Reshaping a nanobody against a LysR-type helix-turn-helix domain

Our target is an HTH LysR-type domain-containing protein from Gammaproteobacteria, possibly just one domain of it. The site spans several helices, a short connecting loop and a pair of strands.

Target sequence: MNKLRHMSLFAHIVESGSITAAAQSLDLSKSVVSQHLKSLEQDLGVTLLKRTTRRQSLTFAGKAFYEQCKVLNQTAQHAWHEAQ

Our starting binder is a 126-residue nanobody: QVQLQESGGGLVAAGGSLRLSCAASGNTRSINTMGWYRQAPGKERELVASITLSGITNYADSVKGRFTISRDNAKNTVYLAMASLKPEDTAVYYCAAIDISNLDPDERNPDAWDYWGQGTQVTVSS

Structure prediction before any mutation:
């Protein structure tokens, strides 16, 4: 189930506003987070982020994928709360 | 298509407190980071504080320990609680937001911010 973990991580990266901030919040190195992101893009066969000289941006596919990853995380959170 | 509306500005004595609010409307799903800039007369706009969707905050050195940024994601509203106010805090305070698609923005550069409010005046009297 590496795909679900990668999807959850992707949503966290987007919501943290940066790869660096996401890595810090997860107590992981920036390189580990970047490697997970590249692995996810490879598994999907699409580019989720594109780089410019000043910033990184979500591609159209990246925005669409984020919306589904967000739903996944929210569903998981609700399931935990409902079981308690 | 994002609109930001500030409120809560006004006149306050030095040492006093104020709480600013900024409500976002329109296409609020496209918002990640929200924050506050300020511009004193004759000075450039400067970042005061920012907060991401996940709750990660940054503060200008000049306001650390005195100002607190917070966010209610359900209401698409960001708040700036300002305590121990000084005359040097007198400025127009602007709410701003960064589009969800933009990662690793240079938050201290105003050009990195996609949406801006009209501003609210804060005046701290000595």
């Amino acid at each position: 189930m590496n795909k679900l973990r990668h999807m959850s991580l992707f949503a966290h990266i987007v919501e943290s506003g940066s790869i660096t901030a996401a890595a810090q919040s997860l107590d992981l190195s920036k390189s580990v987070v970047s490697q997970h992101l590249k692995s996810l893009e490879q598994d999907l066969g699409v580019t989720l982020l594109k780089r410019t000289t000043r910033r990184q941006s979500l591609t159209f596919a990246g925005k669409a994928f984020y919306e589904q990853c967000k739903v996944l995380n929210q569903t998981a959170q609700h399931a935990w709360h409902e079981a308690q | 298509q994002v609109q930001l509306q500030e409120s809560g500005g006004g006149l306050v004595a030095a040492g006093g407190s104020l709480r600013l609010s900024c409500a976002a409307s329109g296409n609020t799903r496209s918002i990640n980071t929200m924050g506050w800039y300020r511009q004193a007369p004759g000075k450039e706009r400067e970042l005061v504080a920012s907060i991401t969707l996940s709750g990660i905050t940054n503060y200008a050195d000049s306001v650390k320990g005195r100002f607190t940024i917070s966010r209610d994601n359900a209401k698409n509203t960001v708040y700036l609680a300002m305590a121990s106010l000084k005359p040097e805090d007198t400025a127009v305070y602007y709410c701003a937001a960064i589009d969800i698609s933009n990662l690793d923005p240079d938050e201290r550069n105003p050009d990195a911010w996609d949406y801006w409010g009209q501003g609210t005046q804060v005046t701290v009297s000595s």

Structures and binding outcomes here are all computed, and none is measured. Numbering runs sequentially along each chain, and every swap is in the binder.

In the binder's CDR2, L53 and S54 make backbone hydrogen bonds with target E15, and S54 also bonds to target S16. In CDR3, N102 bonds to target S57. Would L53->F + S54->G + N102->R be worth keeping? No, predicted binding declines. No reliable pose emerges, and we cannot single out one swap.

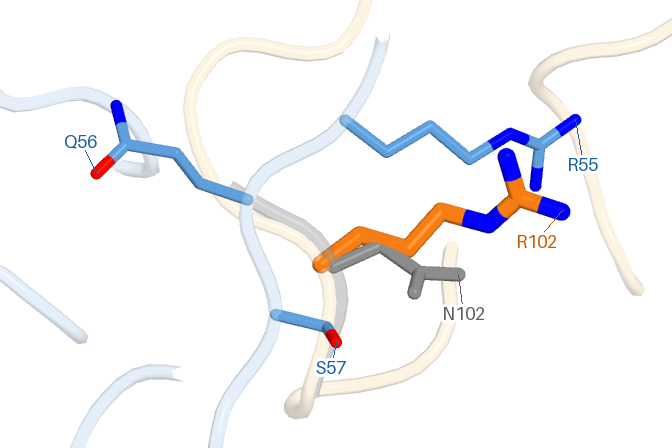
N102->R near target R55, Q56 and S57, with the old side chain gray, the new one orange and target residues blue. Throughout, dashed lines are the polar contacts of just the one model drawn; a bond that most other predictions lack is treated as absent in the text.

R29, in CDR1, only grazes target E67. Does R29->F enhance binding? No, modelled binding is about the same. The ring lies against target K63, Y66 and E67, but apparently this extra contact adds little, so we keep the starting design.

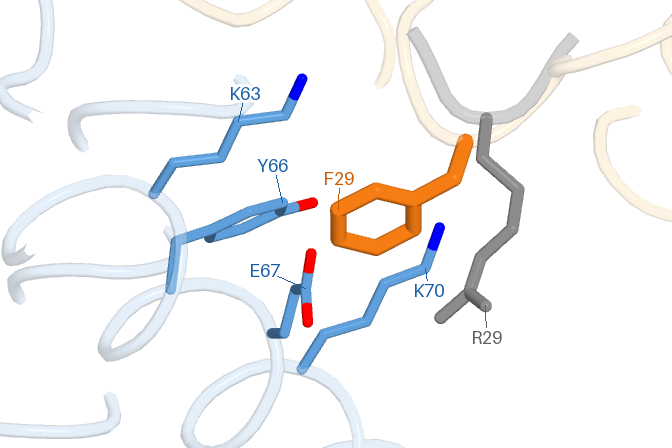
R29->F beside target K63, Y66, E67 and K70.

Binder N32 bonds to the backbone of target V14, and S54 to target E15 and S16. Binder L103 rests against target G17, L49 and Q56, pairing backbones with Q56. Is binding preserved with N32->F + S54->Y + L103->F? No, it is predicted to fall sharply. The binder has no dependable placement; three new rings may crowd closely fitted positions.

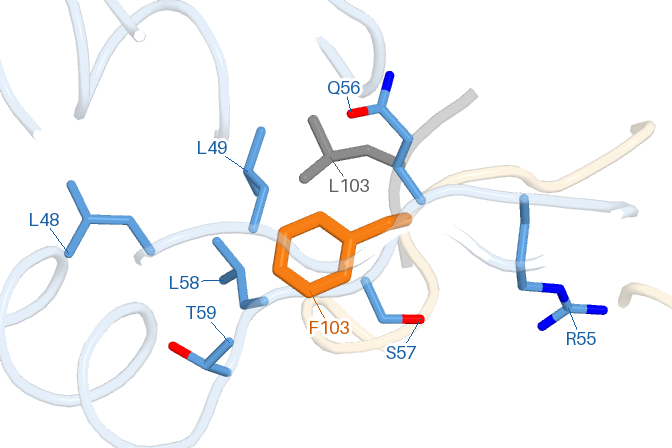
L103->F overlaid on the earlier pose, near target L49, Q56 and L58.

What's the verdict on S54->D + L103->N + P105->N, which changes those same S54 and L103 plus a proline that brushes target G17? Very unfavourable, with much weaker computed binding and no trustworthy pose. Lost hydrophobic packing or a negative charge beside target E15 could be responsible.

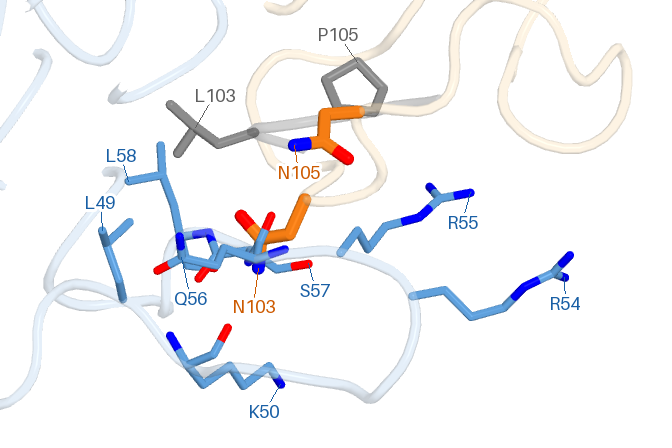
L103->N + P105->N overlaid on the earlier pose, near target L49, R55, Q56 and S57.

Would you expect S54->P alone to help, given the serine's bonds to target E15 and S16? No, it is expected to hinder engagement, and the pose is uncertain. Proline lacks an amide hydrogen and restricts the backbone, which probably disturbs the pairing with E15.

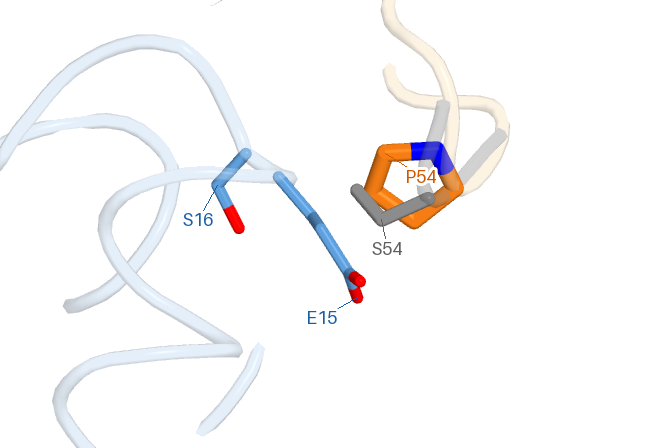
S54->P beside target E15 and S16.

Before we order N102->K, which replaces the asparagine bonded to target S57, does it hurt binding? No, it is predicted to help, and this becomes the running best. The lysine only skims target G17 and Q56, and binder D104 loses a bond to Q56, so the contacts don't explain the gain.

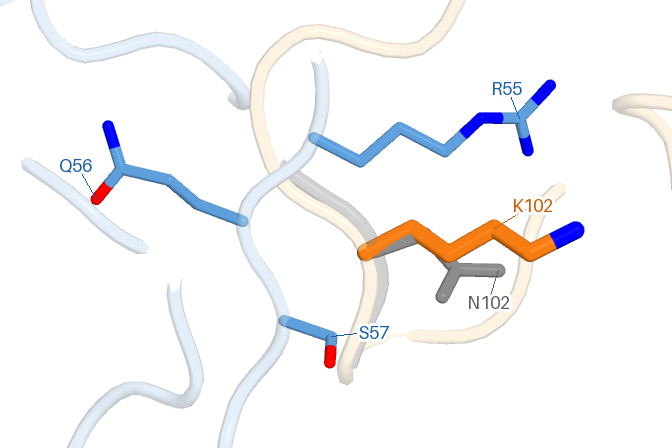
N102->K near target R55, Q56 and S57.

Binder D104 now pairs backbones with target G17, and both touches and bonds to target S18. If we adopted D104->V, would it be worth keeping? No, modelled binding declines steeply, leaving no clear pose. Valine branches close to the backbone and may distort the loop where it meets G17.

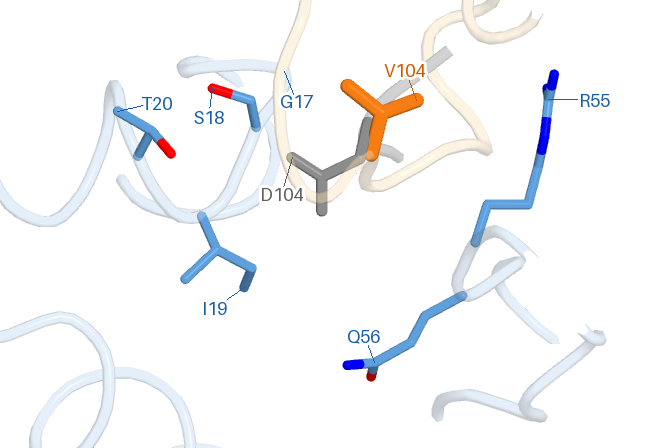
D104->V among target G17, S18, I19 and Q56.

Binder I56 leans on target S16 and A21. Does I56->L enhance binding? No, the prediction hardly moves, and isoleucine stays. Leucine touches the same residues, suggesting that either hydrophobic shape serves.

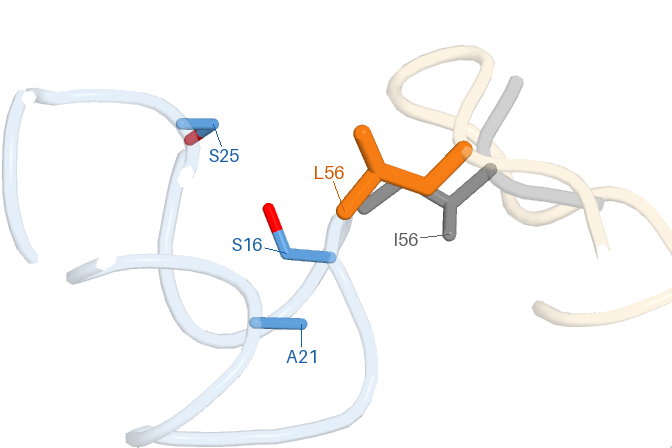
I56->L beside target S16, A21 and S25.

Binder P105 makes only glancing contact with target G17. Is binding preserved with P105->R? Preserved and greatly improved in the prediction, so arginine joins K102 in the running best. It hydrogen-bonds to target S57 and the Q56 backbone and lies against target R55, while binder D104 regains its bond to Q56. These contacts seem to outweigh the closeness of two positive charges.

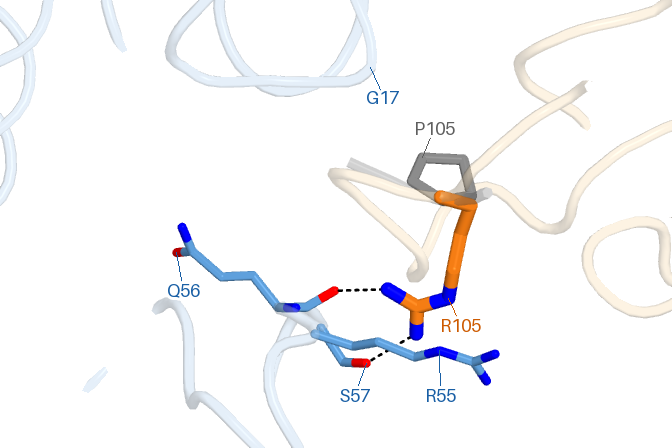
P105->R near target G17, R55, Q56 and S57.

What's the verdict on L103->M, where leucine currently sits against target I13, G17, L49 and Q56? Unfavourable, with weaker computed binding. Methionine keeps those contacts and adds target V14 and S18. However, binder D104 stops packing against S18, and R105 trades contact with target R55 for G17, so the cost may lie with these neighbours.

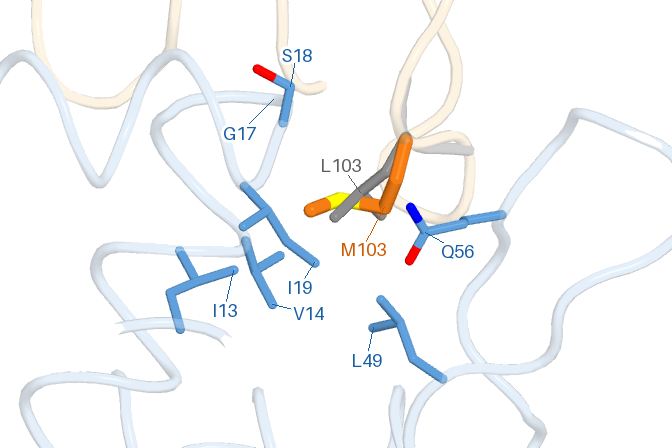
L103->M among target I13, V14, G17, S18, L49 and Q56.

Binder L53, S101 and D104 pair backbones with target E15, L58 and G17, respectively. Would you expect L53->Y + S101->L + D104->K to help? No, predicted engagement is far poorer, with no convincing pose. Enlarging three residues where the backbones meet may prevent close approach.

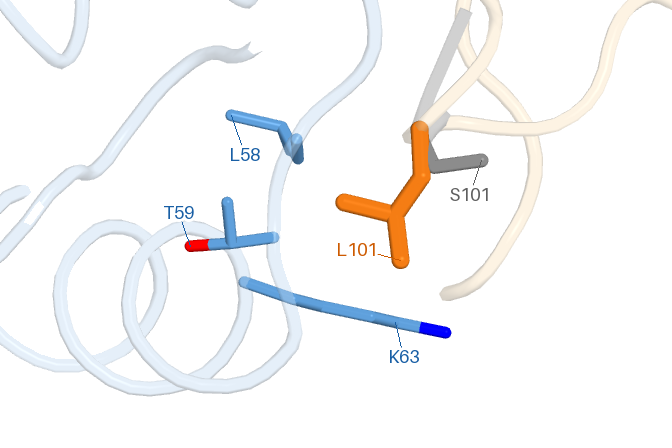
S101->L overlaid on the earlier pose, near target L58, T59 and K63.

Binder L53 and S54 hold target E15, while R105 engages target R55, Q56 and S57. Before L53->K + S54->K + R105->S goes on the order sheet, does it hurt? Yes, modelled binding suffers badly. K54 keeps its backbone pairing and touches target H12, E15 and S16, but binder positions 52 and 53 lose their bonds to E15, and S105 scarcely reaches R55. Losing the arginine's bonds probably contributes, though the effects are entangled.

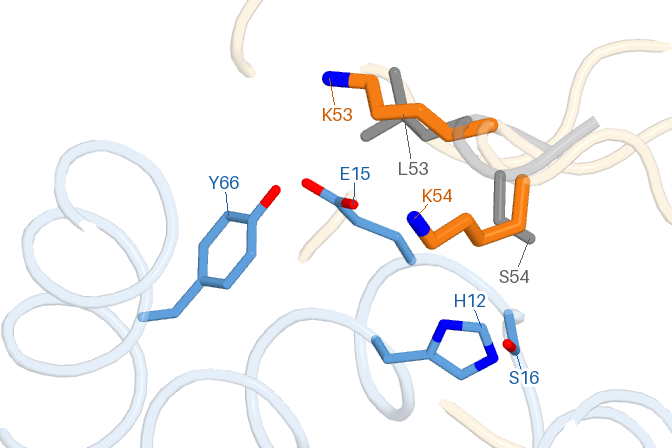
L53->K + S54->K near target H12, E15, S16 and Y66.

Binder S101 contributes just its backbone bond to target L58. Would S101->F be worth keeping? No, computed binding drops a long way. That bond survives and the ring meets target L58, F60 and K63, yet binder R105 loses its bond to the Q56 backbone. Accommodating the ring may displace the loop.

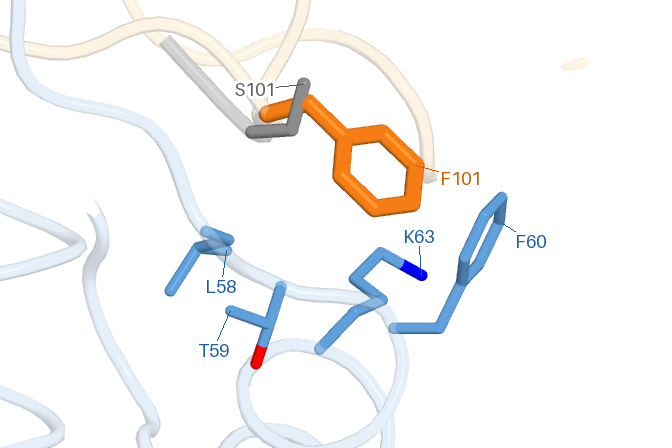
S101->F beside target L58, T59, F60 and K63.

Does L103->S, replacing the leucine against target I13, G17, L49 and Q56, enhance binding? No, it greatly reduces predicted binding, and the pose becomes unreliable. A small polar side chain presumably cannot cover this hydrophobic patch.

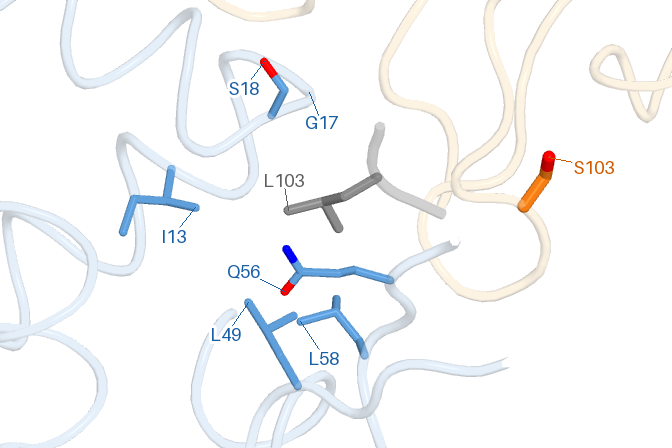
L103->S overlaid on the earlier pose, near target I13, G17, L49 and Q56.

Binder S54 bonds to target E15 and S16, L103 covers that same patch, and D104 contacts target G17, S18 and Q56. Is binding preserved with S54->A + L103->M + D104->G? Preserved and improved, by prediction, so all three enter the running best. Each keeps its backbone pairing, although the other hydrogen bonds at 54 and 104 disappear, and methionine again adds target V14 and S18. Since methionine alone fares worse, context appears to matter: glycine may give it room, but alanine could also contribute.

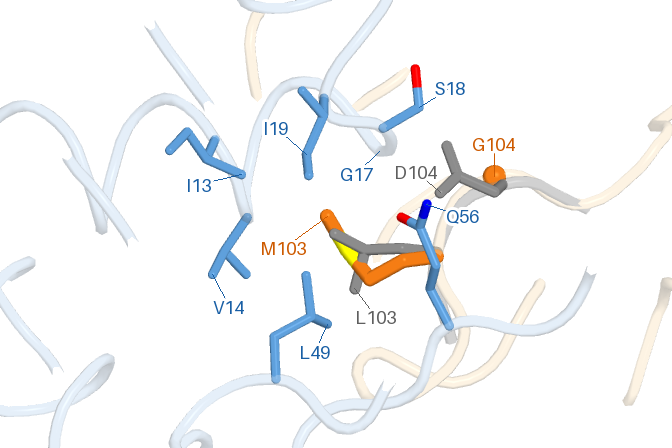
L103->M + D104->G among target I13, V14, G17, S18, L49 and Q56.

What's the verdict on S101->A, at the serine paired with target L58? Neutral: expected binding is essentially unchanged, and serine stays. Alanine keeps the backbone bond, so the hydroxyl seems dispensable.

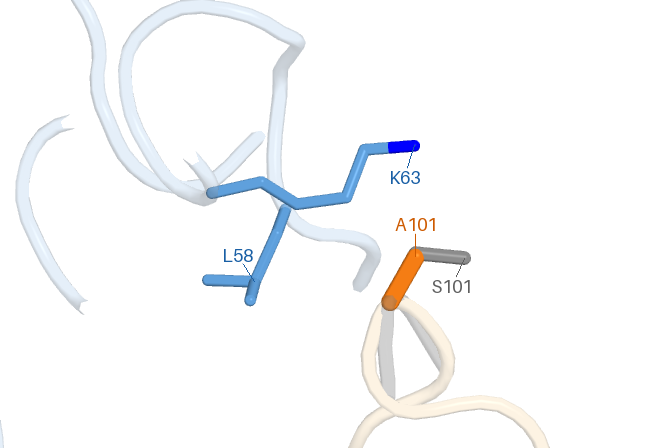
S101->A beside target L58 and K63.

The best design overall carries S54->A + N102->K + L103->M + D104->G + P105->R and is predicted to bind far better than the start, in a confidently modelled pose.

Final sequence: QVQLQESGGGLVAAGGSLRLSCAASGNTRSINTMGWYRQAPGKERELVASITLAGITNYADSVKGRFTISRDNAKNTVYLAMASLKPEDTAVYYCAAIDISKMGRDERNPDAWDYWGQGTQVTVSS

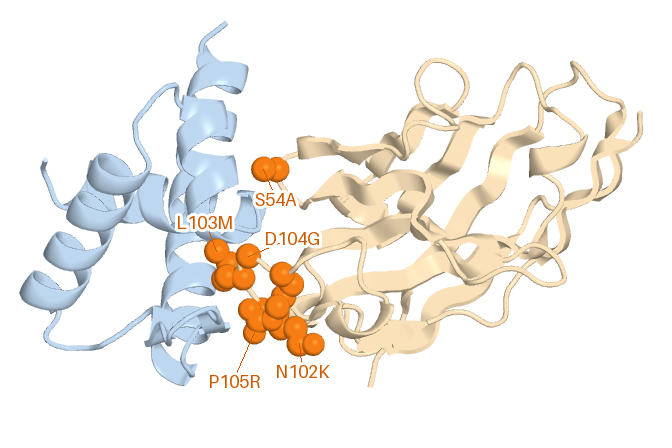
The final complex, with the target pale blue, the binder pale orange and the changed side chains as orange spheres.

So what does this target want? The predictions favor backbone pairing: binder 53 and 54 with target E15, 101 with L58, 103 with Q56, and 104 with G17. Around these, binder N32 and I100 hold target V14, while T52 and either isoleucine or leucine at 56 cover target S16.

For the binder's side chains, they favor serine or alanine at 54 and 101, lysine at 102, and an arginine at 105 that can bond to the target's strand. Position 103 suits a nonaromatic hydrophobic residue: leucine, or methionine when accompanied by A54 and G104. They disfavor proline at 54, a bulky ring at 101, a small polar residue at 103 and valine at 104. Extra contact is worth seeking here only when the neighbouring interactions can accommodate it.